The surface covered by this minibinder consisted mostly of loops, along with parts of several strands, on the UPF0235 protein SAMN05216233_12036 from Desulfoluna. The binder had 64 residues and faced that surface with two helices.

Target sequence: MFAVEEKKGDLFFRIFVQPKSSKNMVAGIHGDALKVKITAPPVDGAANAMCIKYFSKFLEVSKSSIEIVSGQTGRNKRVRVVLSDTPGDEVKRRNIVKLLTSYS

Starting binder: HNNEAAERRDLRIKGTLMKIISTLMVEYDLTTDPEEDAALSAALDVLEAAEQEADERIEEYRAQ

The predicted pose of the binder on its target:
Amino acid sequence: MFAVEEKKGDLFFRIFVQPKSSKNMVAGIHGDALKVKITAPPVDGAANAMCIKYFSKFLEVSKSSIEIVSGQTGRNKRVRVVLSDTPGDEVKRRNIVKLLTSYS
Amino acid sequence: HNNEAAERRDLRIKGTLMKIISTLMVEYDLTTDPEEDAALSAALDVLEAAEQEADERIEEYRAQ
């Protein structure tokens, strides 16, 4: 099942990256992961950089808040959203959890 | 002690899996043949699951 894990204020979730796409978009659920279509090829970190940029915009956080913590070379990746204890980030955390869990 | 050796072994296995996955992903991205797509997808399924299992074991070692 797709789930958002919260650890020490940070959020973690899995994505499944589908290549060969004409558009960057969330496309539902694939197993335990959020399915994401990405236009960048899987070379020289381009797909990862595009995922970071896409999710920065999608989740309304800075690119530096998005980390790919596992699965850097494959389709199945684990994403960390780095958030602090500020009231602004607490609102972001709740909004992100609500948005991501709306797909399950 | 034992966790350190096990962690080093699983980090090595993960590194090897990442290299193989990287190579297959290039071919997977390029192919237009449905049979080749299915074969590469199946191979990637196995390798990516193995990488995830190694990651989970490494996290367990580090949490102890």

All structures and effects on binding described here came from computed models of the complex, not from measurements. Each mutant was made from the best design so far, called the template, and compared with it.

The first mutant carried L30->K, at a helix 1 position with no persistent target contact. It was predicted to bind more tightly and became the template. The lysine made no lasting contact either, so the interface did not explain the gain.

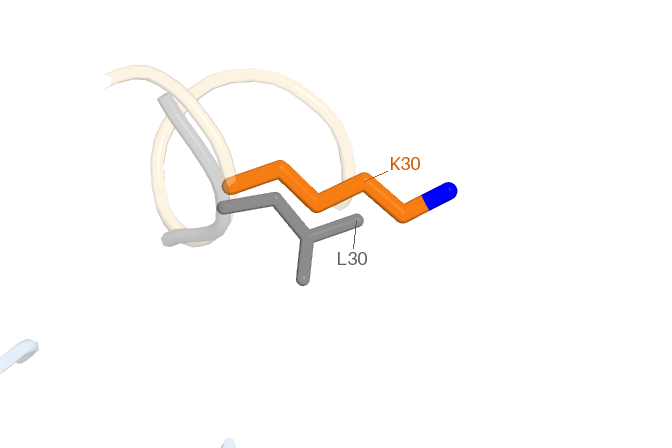
L30->K, with the old side chain gray and the new one orange; target residues, blue in close-ups, are too distant to appear here. The close-ups each come from a single predicted structure, whose polar contacts are dashed; a bond that most other predictions lack is treated as absent in the text.

Y28->Q, D29->Y and S41->D came together. Y28 had rested against target P19 and R75 and shared a backbone hydrogen bond with K20, D29 had touched target P42, and S41 had hydrogen-bonded to target R75. Predicted binding was far weaker. Q28 kept only the backbone bond, Y29 spread over target P19, K20, P41 and P42, and D41 formed a salt bridge with R75. Losses elsewhere, including binder D37's salt bridge to target K20, may have outweighed these gains.

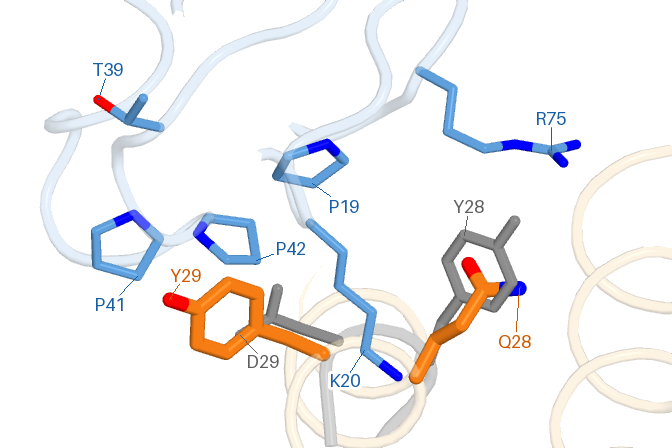
D29->Y and Y28->Q beside target P19, K20, P41, P42 and R75.

Another mutant combined I21->K, D29->N and E48->Q. I21 had lain against target T73 and D29 against P42, while E48 on helix 2 had held target R75 and N76 through hydrogen bonds and a salt bridge to the arginine. By the model, this mutant was much less likely to bind, and it could not be placed reliably. Neutralizing E48 was a plausible cause, though that edit was not isolated.

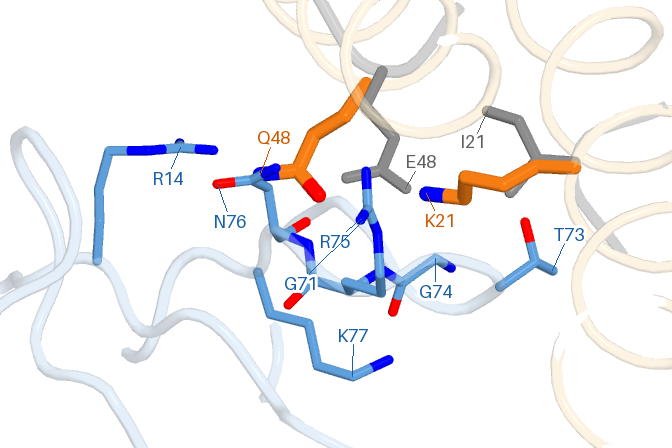
E48->Q and I21->K laid onto the template's pose, near target T73, G74, R75 and N76.

D29->N was also tried with D37->Y and E51->M. The original residues had, respectively, touched target P42, paired with K20 and grazed G71. The set was predicted to be very harmful. N29 kept P42 and added a backbone hydrogen bond to K20, but Y37 only brushed target Q18 and M51 had no regular partner. Binder M18 and S22 also let go of target T73, which probably compounded the loss of the salt bridge.

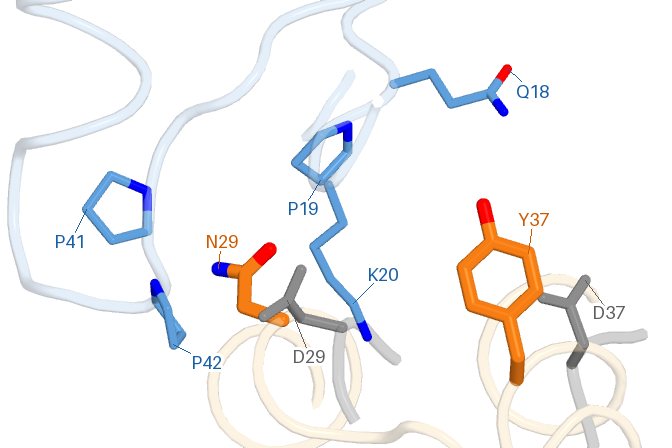
D29->N and D37->Y with target Q18, P19, K20, P41 and P42.

M18->R, M25->Q and Y28->V all fell on helix 1, where M18 had contacted target T73, M25 had nestled among P42, G74 and R75, and Y28 had met P19, K20 and R75. The mutant was predicted to bind far worse, with no trustworthy bound arrangement. Trading methionines for polar residues while shrinking the tyrosine may have removed too much nonpolar surface.

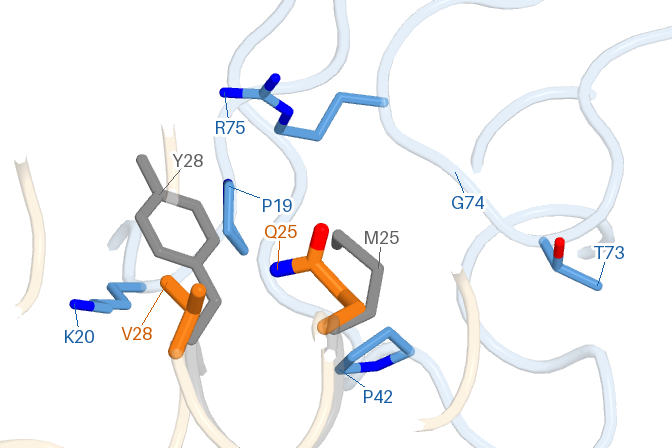
Y28->V and M25->Q superimposed on the template's pose, with target P19, K20, P42, G74 and R75.

Next, D29->Y was made alone, replacing the aspartate beside target P42. The model rated binding much less likely and left the binder's position uncertain. One possible reason was that a second large ring fitted poorly beside binder Y28.

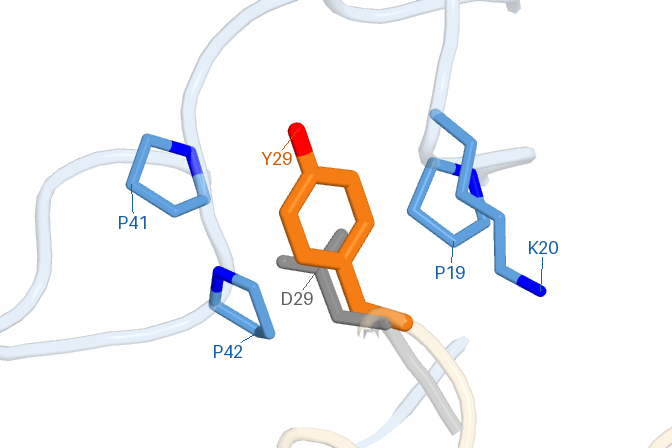
D29->Y laid onto the template's pose, near target P19, K20, P41 and P42.

S41->D by itself changed the helix 2 serine that had hydrogen-bonded to target R75. This mutant was predicted to bind more weakly, although the aspartate formed a salt bridge with R75. Binder D45 and E48 already paired with that arginine, so another carboxylate may have cost more in repulsion and desolvation than it returned.

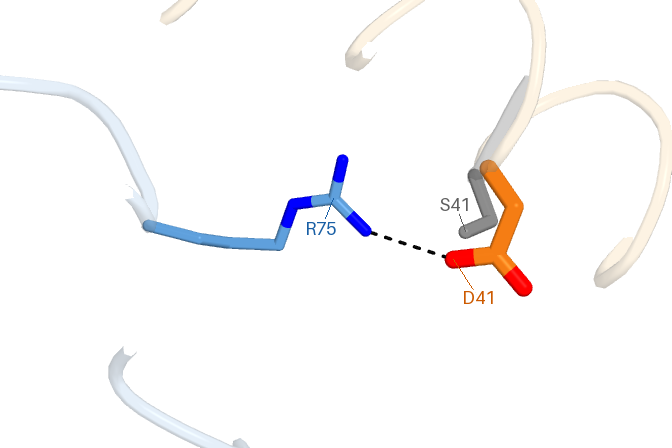
S41->D next to target R75.

Y28->H put a smaller ring in place of the tyrosine that had contacted target P19, K20 and R75. The edit was predicted to be harmful. Histidine held no stable contact, and binder I21, M25 and T31 lost their respective contacts with target T73, P42 and K20. A new salt bridge from binder D29 to K20 apparently did not make up for the looser packing.

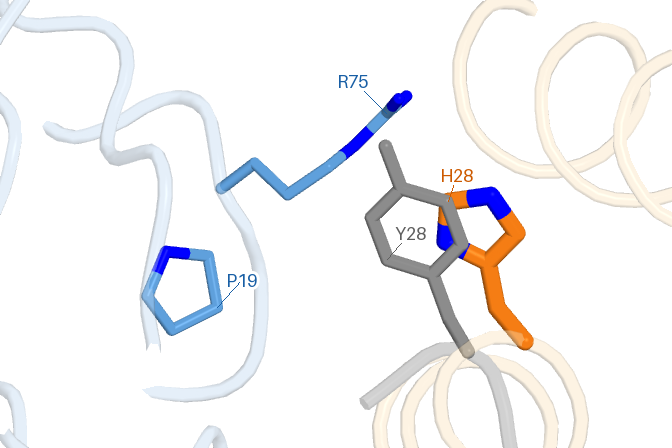
Y28->H with target P19 and R75.

With M18->T, the residue replaced had leaned on target T73 and shared a backbone hydrogen bond with it. Modelled binding became far weaker. Threonine kept both interactions, so the contacts offered no explanation. Its branched side chain suits a helix less well than methionine does, which may have mattered.

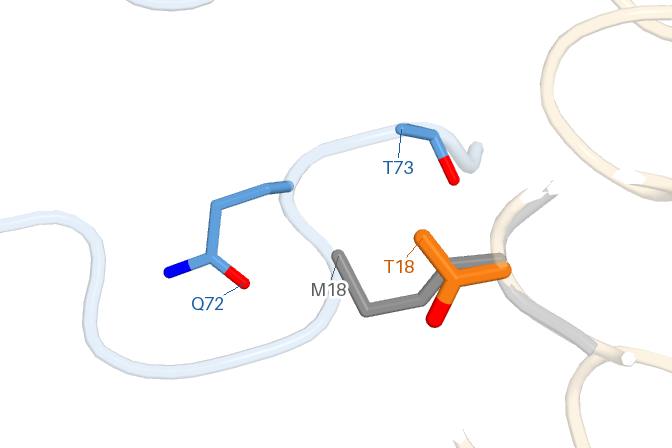
M18->T beside target Q72 and T73.

Y28->L, S41->A and Q52->M changed the tyrosine over target P19 and R75, the serine bonded to R75, and a glutamine lying against target R14. Together they were predicted to make binding worse. L28 only skimmed R75, A41 made a backbone hydrogen bond to it, and M52 reached target S70, N76 and K77 as well as R14. As with Y28->H, binder M25 lost target P42 and binder T31 lost K20, suggesting that the tyrosine had supported its neighbors.

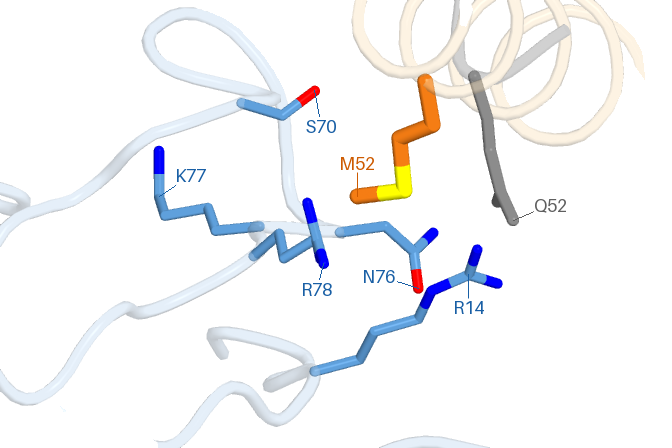
Q52->M among target R14, S70, N76, K77 and R78.

In the mutant with M25->Y, D29->Q and D45->W, the methionine had touched target P42, G74 and R75, D29 had touched P42, and D45 had formed a salt bridge with R75. It was far less likely to bind, by the model, which found no convincing placement. Large rings may have crowded the arginine while depriving it of an acidic partner.

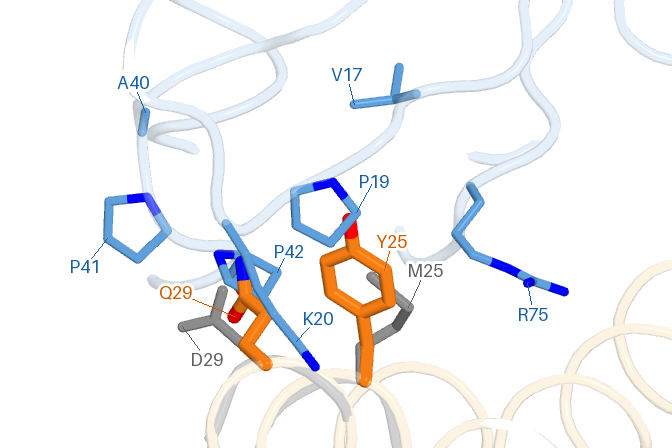
M25->Y and D29->Q overlaid on the template's pose, with target P19, K20, P41, P42 and R75.

I21->V, D29->S and E51->F altered residues that had met target T73, P42 and, marginally, G71. The prediction was much worse binding, in a different pose. F51 lay against target T39, while V21 and S29 made only glancing contacts, with target M50 and with A49 and K63 respectively. The shift suggested that the original fit had been disrupted, without revealing which edit was responsible.

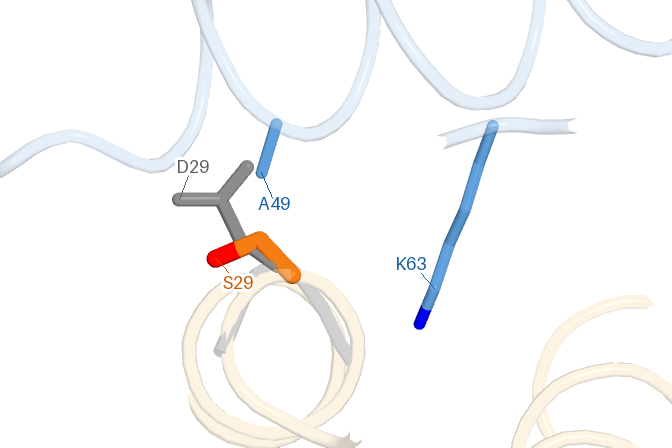
D29->S near target A49 and K63, with the old binder laid onto the new pose.

Y28->H and D29->Y were then combined with D37->H. In the template, Y28 had contacted target P19, K20 and R75, D29 had touched P42, and D37 had paired with K20. This mutant was predicted to bind more tightly and became the new template. Y29 covered target P19, K20, P41 and P42 and made a backbone hydrogen bond to K20. H28 hardly reached R75, H37 had no consistent partner, and binder T31 and S41 lost their hydrogen bonds to the target.

Both Y28->H and D29->Y had been predicted to be harmful alone. Aromatic rings stack well on prolines, so perhaps shrinking residue 28 let Y29 take over that role. Yet similar Y29 contacts had not sufficed alongside Q28 and D41, and the contribution of D37->H was not separated.

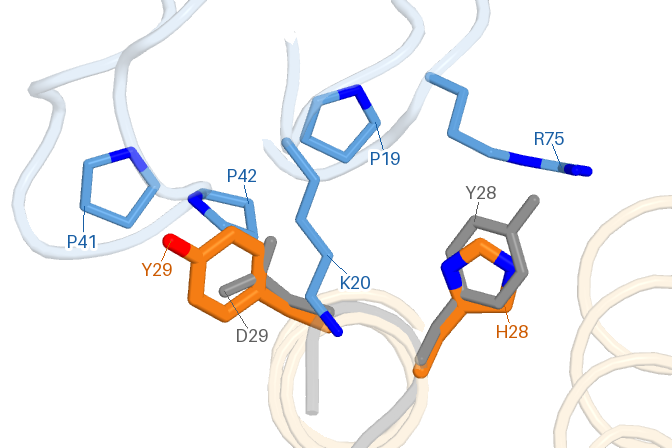
D29->Y and Y28->H with target P19, K20, P41, P42 and R75.

On this template, V26->A trimmed a helix 1 valine that had just reached target V43. The edit was predicted to be harmless, leaving binding about the same, and was not carried forward. Alanine had no sustained contact, suggesting that the valine's light touch had contributed little.

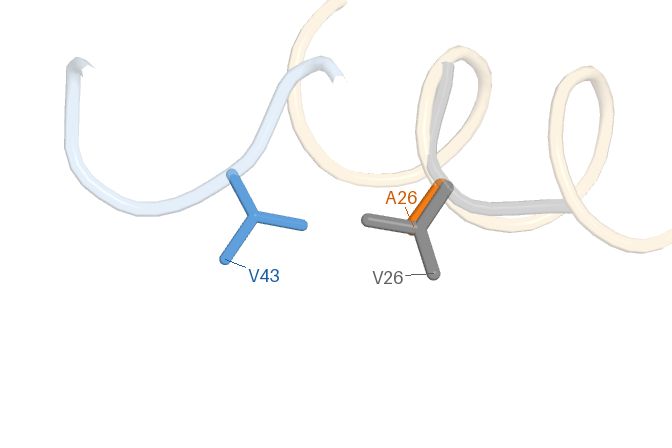
V26->A beside target V43.

Y29->G, E48->Q and E51->L replaced the ring on the target's prolines, the glutamate bonded to target R75 and N76, and the glutamate near G71. Binding became much less likely in the model, and no dependable pose emerged. Weakening the grip on both the prolines and the arginine was the probable reason.

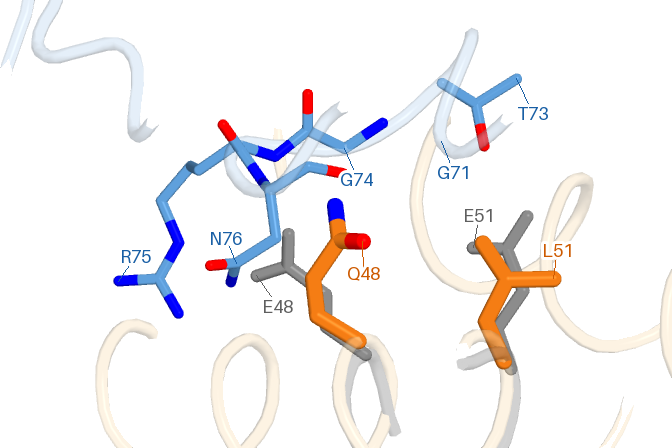
E48->Q and E51->L laid onto the template's pose, near target G71, T73, G74, R75 and N76.

D45->W, on its own, exchanged an aspartate that had formed a salt bridge with target R75. It was predicted to be very harmful. Tryptophan scarcely met the arginine, and binder E48 lost its packing against target G74 and its bond to the N76 backbone. Binder S41 regained hydrogen bonding to R75, but this apparently could not replace the charge pair.

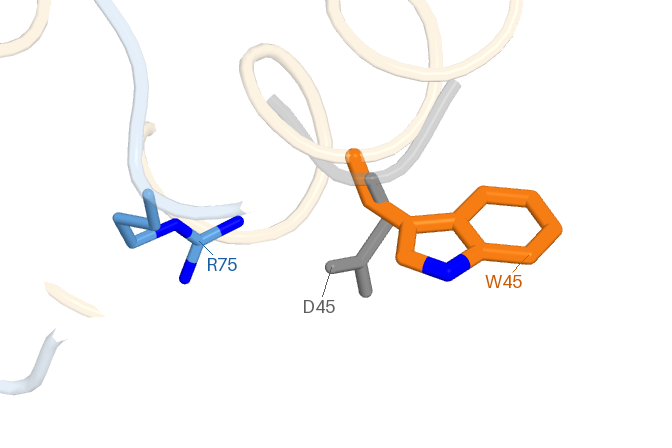
D45->W next to target R75.

The best design overall carried Y28->H, D29->Y, L30->K and D37->H. It was predicted to bind far better than the starting binder, and its interface was modelled with confidence.

Final binder: HNNEAAERRDLRIKGTLMKIISTLMVEHYKTTDPEEHAALSAALDVLEAAEQEADERIEEYRAQ

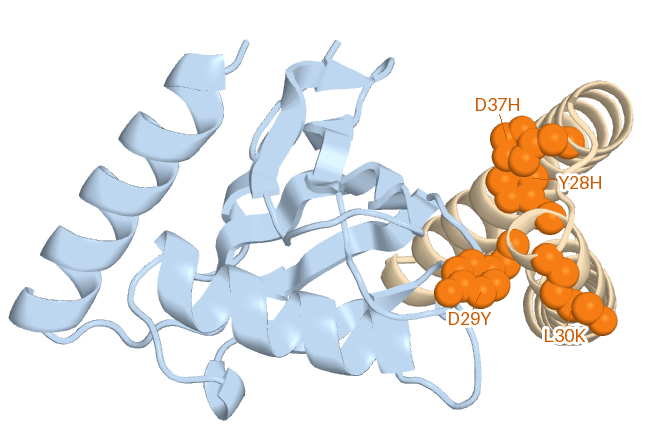
The final complex, with the target pale blue, the binder pale orange, and side chains that differ from the start as orange spheres.

The predictions favored a binder that surrounded target R75 with the acidic side chains of D45 and E48 and the nonpolar ones of M25 and L44. Of these, only D45 was tested alone. On helix 1, binder M18, I21 and S22 held target T73, with methionine strongly preferred to threonine at 18. Farther along helix 2, Q52 met target R14, and E59 paired with target K7 and R78.

At the target's prolines, the models favored a tyrosine at binder position 28 or 29 but not both, best at 29 in the company of H28 and H37. They also preferred lysine to leucine at 30, outside the contacts. They argued against a bulky ring at 45, an extra acid at 41, and combinations that neutralized E48 or replaced M25.